# Designing a minibinder against a Planctomycetales carrier domain

A serine at the start of a helix, set between an aspartate and a valine, is the landmark of this site. The target is a carrier domain-containing protein from Planctomycetales, possibly a single domain of it, and the binder is a helical miniprotein of 90 residues. All structures and binding outcomes here come from computation, and none has been measured.

Target sequence: MDSIEEQLQAMLEEKFGTRPELIDSLALIGVDSVGMAELTLDLESQFGISVDEEVVDVDTVAELAEYIRSRQPKN

Starting binder: SEIEREIRDIKRFLREHRDAFRGLPRLYRDLREVLYGLRDAYRRRDRDLFYYYARRYWDLRPFVRGQPRPIRVAYFKLLLLIRDIARFFN

A model of the two together, with the target as the first chain:
């Protein structure tokens, strides 16, 4: 199974056209308000999480991966 | 409608948490302008107006990051509203 980082990079490539590096800012890779709104649905579906308001503080792909990891079900 | 209920809920939330914006009156005004702009875009079925305020919304992100939780919640609620209006238009 691919890491959260690898799955996220693939998802972002599919949606925005270019596979980002982990240090890349979501805004700089082309994520805008509508794209972010749609991304929240994809994140919930693919990673089994519930996205909350703390996602607004996420800036980079790496930070998004850590956010996802923190929201995944335990055990 | 569901979207009209979301708009009313966000309007109430902003009013109830006005004190959290005590040092940020410009941000408070700008978030309300986005809310009402999105409402007008929805009611008029005006895609150009929708994308204008969706852009204004996104430009506010640097001013919301790191702020107290009520401010981040308000911003997140607006993101969900943008999502629902975008899906409605498509």

The target's serine is Ser33, flanked by Asp32 and Val34 and followed by Met36, Ala37, Thr40 and Leu41. A second stretch, from Val51 to Asp59, mixes valines with acidic residues. The binder meets these surfaces with helix 3, helix 4 and the loop between them. Each trial makes one or more swaps in the working design, the best so far, which changes only when a variant is predicted to outdo it.

## Trial 1: R61D

The R61D variant's predicted affinity sinks far below that of the working design. Arg61, on binder helix 3, hydrogen-bonds to the backbone of the target's Val58 and forms a salt bridge with its Asp59. The variant cannot be placed reliably, so the explanation is an inference: aspartate is short, cannot donate that bond and brings negative charge to an acidic patch.

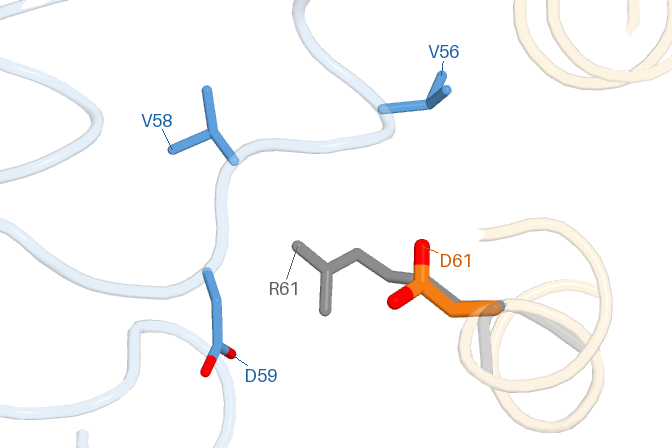
R61D laid onto the earlier design's pose near the target's Val56, Val58 and Asp59, with the old side chain gray, the new one orange and target residues blue. The close-ups each come from a single predicted structure, whose polar contacts are dashed; the text follows the consensus of the predictions, so the two can differ.

## Trial 2: I82N

The computed binding call for I82N is a large loss. Ile82, on binder helix 4, rests against the target's Ser33 and Val34. With asparagine there, no dependable complex emerges. A polar amide is probably a poor substitute for a branched hydrocarbon beside a valine.

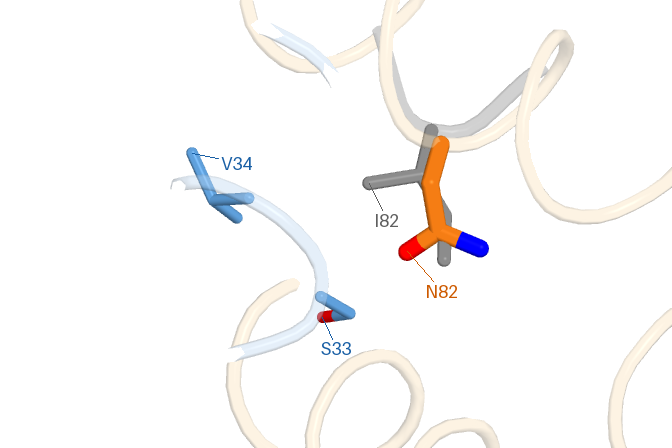
I82N beside the target's Ser33 and Val34.

## Trial 3: A54N, W58R, R61M and V73I

The short version for these swaps: predicted binding is much worse. On binder helix 3, Ala54 hydrogen-bonds through its backbone to the target's Ser33, Trp58 covers Val31 through Ser33 and Met36, and Arg61 reaches Val58 and Asp59. Val73, on helix 4, touches the target's Glu53. The variant's position is uncertain and no single swap can be blamed, though methionine cannot reproduce the polar bonds of Arg61.

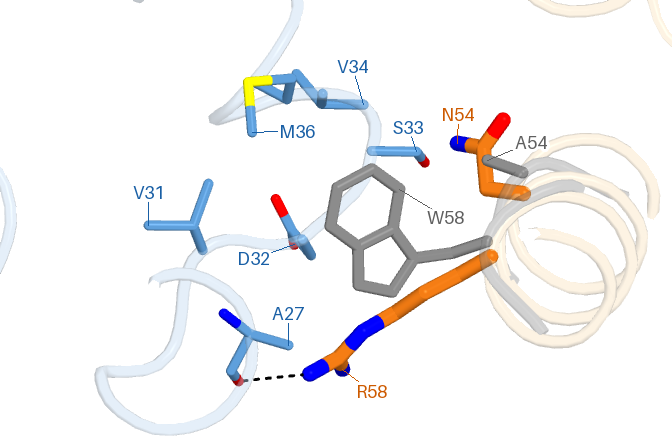
W58R and A54N near the target's Val31, Asp32, Ser33, Val34 and Met36.

## Trial 4: R61W

For R61W, the modelled verdict is a loss. The binder's Trp61 hydrogen-bonds to the backbone of the target's Val56, and its Trp58 gains contact with the target's Ala27, but the links to Val58 and Asp59 disappear. Tryptophan remains a hydrogen-bond donor and avoids a negative charge, which may explain why it costs less than aspartate.

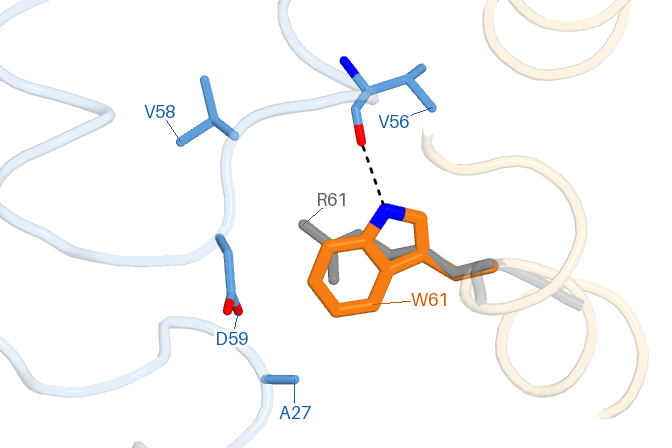
R61W with the target's Ala27, Val56, Val58 and Asp59.

## Trial 5: Y51F, R65H, R69K and F76K

What these swaps produce is much weaker predicted binding. In the working design, Tyr51 leans on the target's Val34, loop residue Arg65 bonds to the backbone of its Asp57, and Arg69 pairs with its Glu53. The binder's Phe76 lies across the target's Val51, Asp52, Glu53 and Val55. Trading that broad ring for a flexible, charged lysine is a plausible cause, but the swaps come together and yield no trustworthy structure.

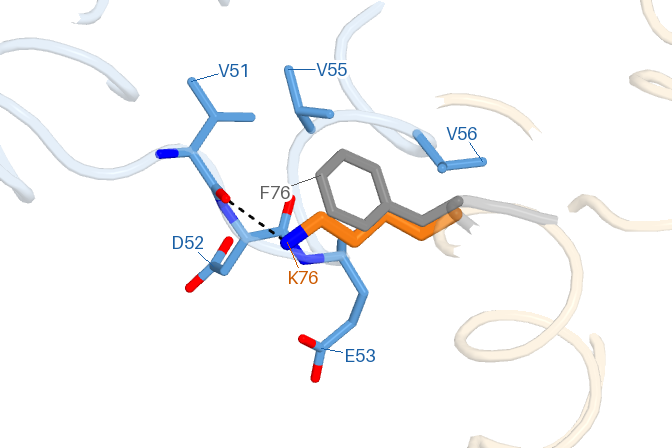
F76K among the target's Val51, Asp52, Glu53, Val55 and Val56.

## Trial 6: F76Y

Variant F76Y is predicted to be roughly affinity-preserving. Tyrosine keeps the ring contacts of this helix 4 position, also touches the target's Val56 and adds a hydrogen bond to the backbone of its Val51. The additions bring no clear benefit, perhaps because the hydroxyl gives up bonds to water in exchange. The working design keeps Phe76.

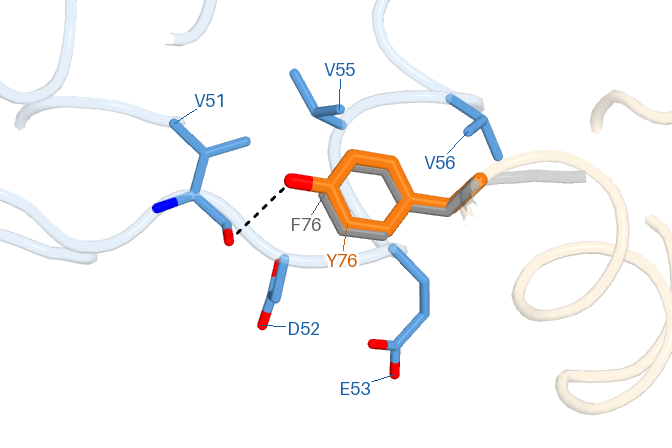
F76Y with the target's Val51, Asp52, Glu53, Val55 and Val56.

## Trial 7: Y51L, R72V, I82H and R87W

This variant's expected affinity falls far below that of the working design. The swaps replace the binder's Tyr51 and Ile82, both against the target's Val34; Arg72, which pairs with the target's Glu54 and Asp57; and Arg87, which grazes its Leu41. No convincing arrangement results. Polar histidine at position 82 recalls I82N, although its share of the loss is unknown.

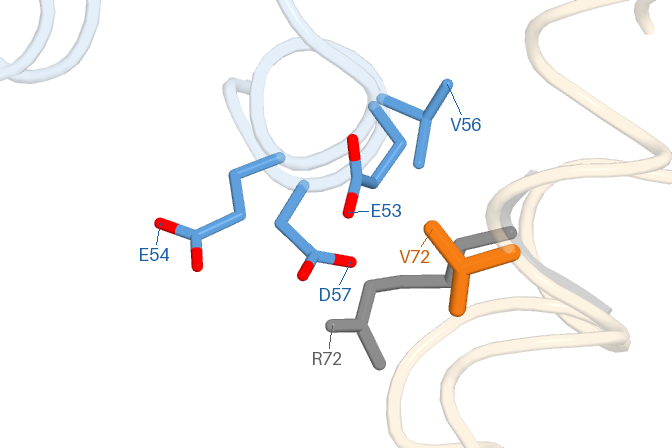
R72V near the target's Glu53, Glu54, Val56 and Asp57.

## Trial 8: R72E and R87T

The computed binding call for R72E with R87T is essentially no change. The binder's Glu72 gives up the arginine's salt bridges and sits near the like charge of the target's Asp57. Thr87 makes no lasting contact, while the binder's Arg65 picks up the target's Val56. The lost bridges seem to matter less than they look, unless the other changes compensate. Neither swap is carried forward.

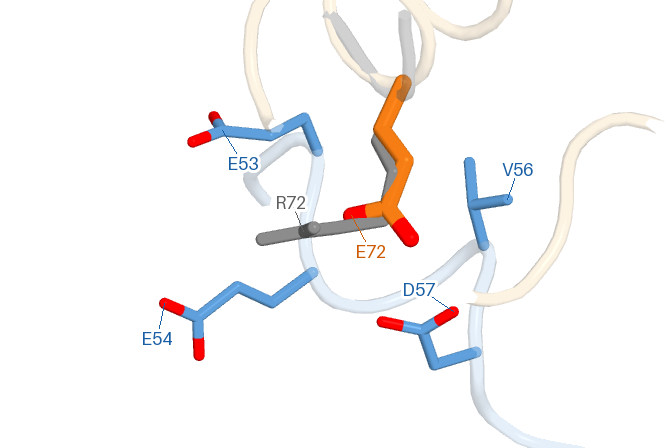
R72E near the target's Glu53, Glu54, Val56 and Asp57.

## Trial 9: W58Q and R65K

The short version for W58Q with R65K: predicted binding is better. On binder helix 3, Trp58 bonds to the backbone of the target's Val31 and spreads as far as Met36. The smaller Gln58 touches Asp32 and bonds to the backbone of Ser33 instead. In the binder's loop, Lys65 gives up the arginine's bond to the target's Asp57 backbone but forms a salt bridge with Asp59. The binder's Arg61 also gains a bond to the target's Val56 backbone.

Well-placed polar groups may suit these surfaces better than bulk does, though the two effects cannot be separated. Both swaps enter the working design.

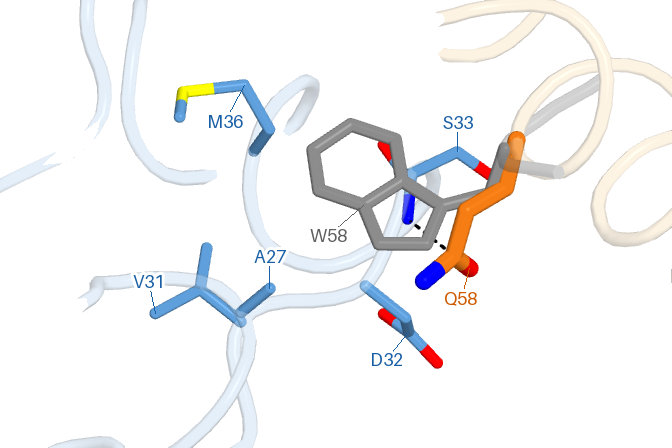
W58Q with the target's Ala27, Val31, Asp32, Ser33 and Met36.

## Trial 10: R72H, Y75S, F76W and A86V

For these helix 4 swaps, the modelled verdict is a gain. The binder's His72 trades a salt bridge with the target's Glu54 for hydrogen bonds to Glu54 and Asp57, and nestles against Glu53 and Val56 as well. Trp76 keeps the phenylalanine's contacts and extends to the target's Thr40. Ser75 still touches the target's Val56, and Val86 meets its Val34, where alanine only skims Glu38.

Elsewhere, the binder's Lys65 bonds to the target's Asp57 backbone and pairs with Glu63, while Arg61 loses its bridge to Asp59. A closer fit along helix 4 is a reasonable reading, with no one swap isolated. All four are carried forward.

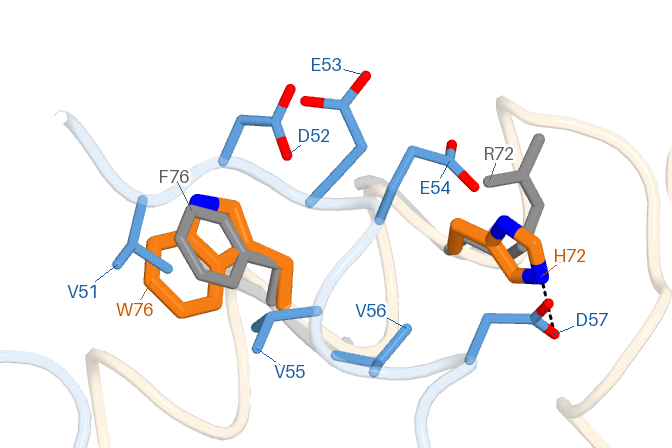
F76W and R72H along the target's stretch from Val51 to Asp57.

## Trial 11: V64E, K65N, V86S and R87Y

What this combination produces is far weaker expected binding. The binder's Val64 lies at the fringe of the target's Val56 and Asp57, with Lys65 facing Asp59 and Glu63, so these two swaps push the local charge negative beside acidic residues. Ser86 offers the target's Val34 less hydrocarbon than valine does, and position 87 is peripheral. These are possible reasons only, since the variant's placement is unresolved.

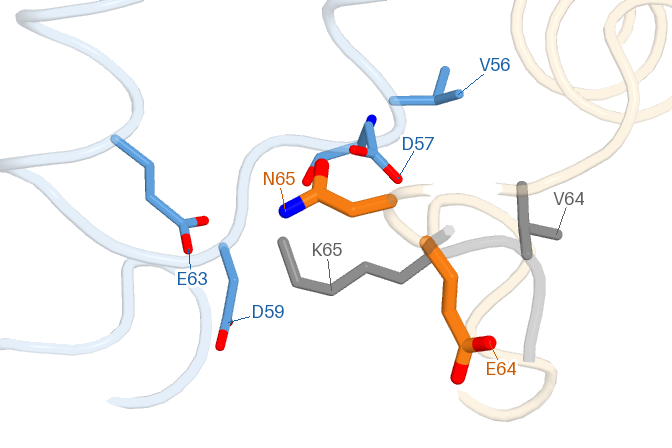
K65N and V64E laid onto the earlier design's pose near the target's Val56, Asp57, Asp59 and Glu63.

## Trial 12: R69L, H72V, W76F and R83M

This variant is predicted to be strongly affinity-lowering. On binder helix 4, leucine cannot make the salt bridge from Arg69 to the target's Glu53, and valine cannot make the hydrogen bonds of His72. Position 76 returns to a smaller ring, and methionine replaces Arg83 beside the target's Ala37 and Leu41. There is no reliable structure, but the combined loss of polar partners and positive charge may be the trouble.

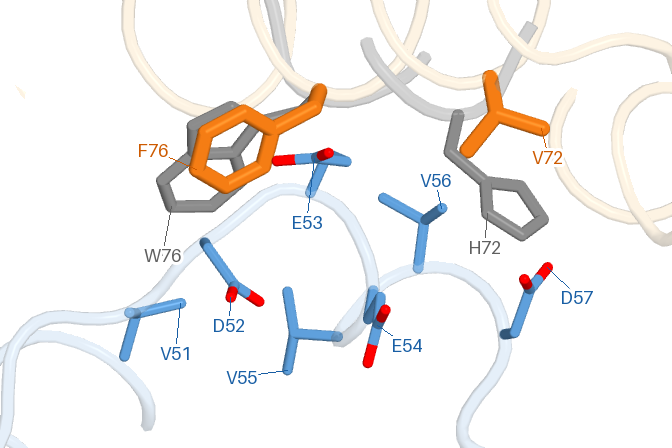
W76F and H72V beside the target's residues from Val51 to Asp57.

## Trial 13: A54G

The A54G variant's predicted affinity stays about level with that of the working design. This helix 3 position bonds to the target's Ser33 through its backbone, which glycine does too, so the methyl group appears dispensable. The binder's Gln58 adds a bond to the target's Val31 backbone without clear benefit. Ala54 stays.

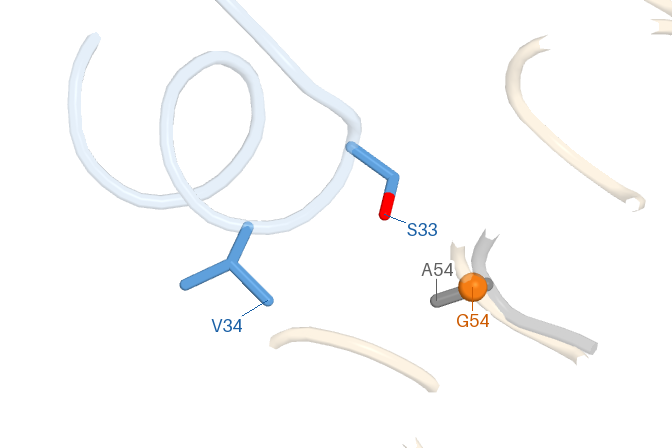
A54G next to the target's Ser33 and Val34.

## Trial 14: S75Y and I82L

The computed binding call for S75Y with I82L is a large loss. The binder's Tyr75 touches the target's Val56 as serine does, but Leu82 leaves Val34 and only brushes Ser33. Binder residues Lys65 and His72 lose polar links, while Arg61 and Arg83 gain some. Isoleucine's shape may matter as well as its hydrophobicity, or the restored tyrosine may sit badly among its new neighbors.

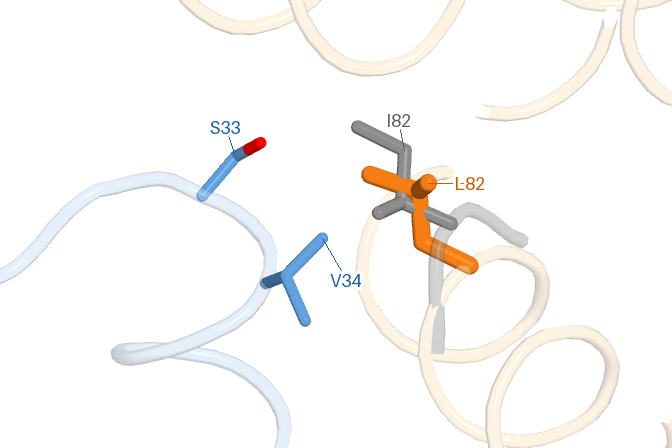
I82L near the target's Ser33 and Val34.

## Trial 15: F50M and V86I

The short version for F50M with V86I: expected binding is much worse. Phe50, on binder helix 3, rests on the target's Val34, whereas Met50 holds no consistent contact. Ile86 keeps Val34 and adds Glu38, yet the binder's Ile82, Leu79 and Trp76 lose touch with the target's Val34, Met36 and Val56, respectively. Either swap could be unsettling the hydrophobic fit.

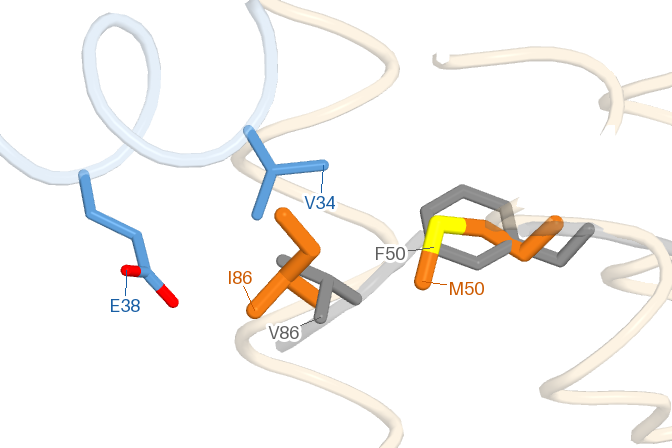
V86I and F50M around the target's Val34 and Glu38.

## Trial 16: L80R

For L80R, the modelled verdict is a gain. Neither leucine nor arginine at this helix 4 position is in sustained contact with the target, so the contacts do not explain the result. Extra positive charge near an acidic target is one possibility. Arg80 joins the working design.

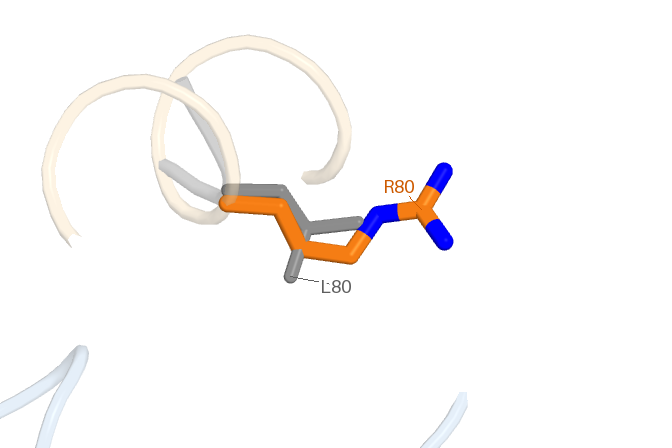
L80R, with no target residue close enough to be drawn.

## Trial 17: R55V and K65N

What R55V with K65N produces is much weaker predicted binding. On binder helix 3, valine skims the target's Ser33 just as arginine does. Asn65 keeps the bond to the target's Asp57 backbone and adds one to its side chain, but loses Asp59 and the salt bridge to Glu63. The binder's His72 also loses its bond to Asp57. Both swaps remove positive charge, which may outweigh the new bond.

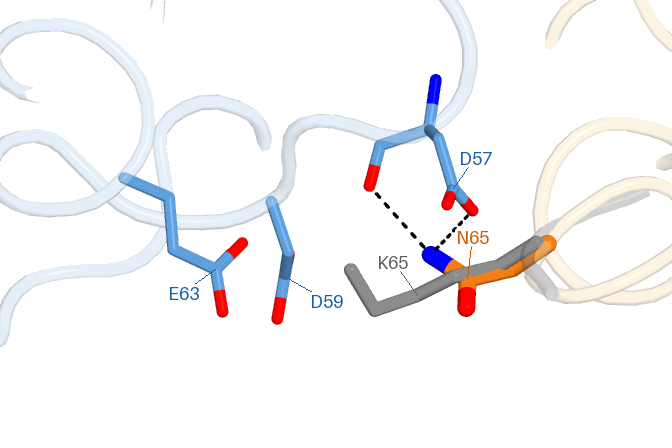
K65N with the target's Asp57, Asp59 and Glu63.

## Trial 18: Y51F, A54I, R55Y and V73A

This variant is expected to be strongly affinity-lowering. The binder's Ile54 presses against the target's Val34 and no longer bonds to Ser33. Binder residues Phe50 and Phe51 largely withdraw from Val34, Tyr55 has no stable contact, and Ala73 still meets the target's Glu53. Arg61 also loses its bonds to the target's backbone. A bulky residue at position 54 may be prying helix 3 away, though that swap is not tested alone.

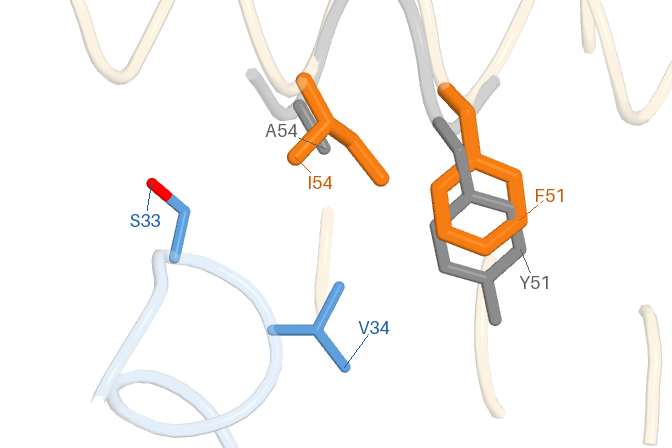
A54I and Y51F near the target's Ser33 and Val34.

## Trial 19: R61K, R69S, L79F and R87D

This variant's predicted affinity drops far below that of the working design. The binder's Lys61 lacks the arginine's bonds to the backbone of the target's Val56 and Val58, and Ser69 loses Glu53. Phe79 keeps the target's Met36 and Ala37 but exchanges Ser33 for Thr40 and Val56, while Asp87 remains marginal. The binder's loop also loses its bonds to the target's Asp57. New salt bridges to the target's Asp59 and Glu44 apparently cannot offset these losses and the reduced positive charge.

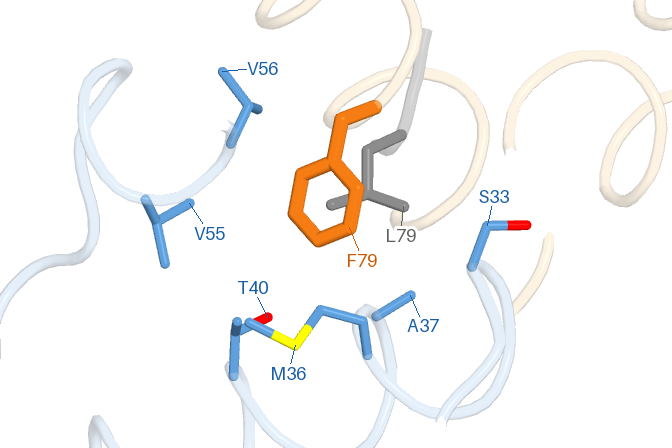
L79F among the target's Ser33, Met36, Ala37, Thr40, Val55 and Val56.

## What this target wants from a binder

The best design is that of trial 16, carrying W58Q, R65K, R72H, Y75S, F76W, L80R and A86V. It is predicted to bind far better than the starting design, with a confidently modelled interface.

Final binder: SEIEREIRDIKRFLREHRDAFRGLPRLYRDLREVLYGLRDAYRRRDRDLFYYYARRYQDLRPFVKGQPRPIHVASWKLLRLIRDIVRFFN

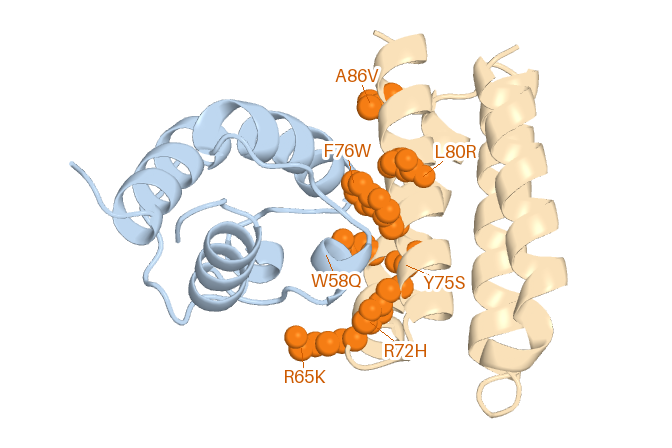
The whole final complex, with the target pale blue, the binder pale orange and side chains that differ from the start as orange spheres.

Around the target's Ser33 and Val34, the predictions favor a close hydrophobic fit from binder residues Phe50, Tyr51, Ile82 and Val86, with Leu79 beside Met36 and Ala37. Of these, Ile82 has the most direct support. Alanine or glycine suits binder position 54, where the backbone makes the bond, and Gln58 offers a polar partner for the Ser33 backbone.

Along the target's stretch from Val51 to Asp59, they favor an aromatic ring at binder position 76, with hydrogen-bond donors and positive charge nearby. Arg61 bonds to the target's backbone, Lys65 reaches Asp57 and Glu63, Arg69 pairs with Glu53, and His72 bonds to Glu54 and Asp57. Arginine is the best residue tried at position 61 and is also favored at position 80, away from direct contact. Most other preferences rest on combined swaps and are less certain.

The predictions argue against an acid at binder position 61 and a polar residue at 82. More tentatively, they disfavor bulk at 54, a thinner hydrophobic cover over the target's Val34, and the removal of several positive charges at once.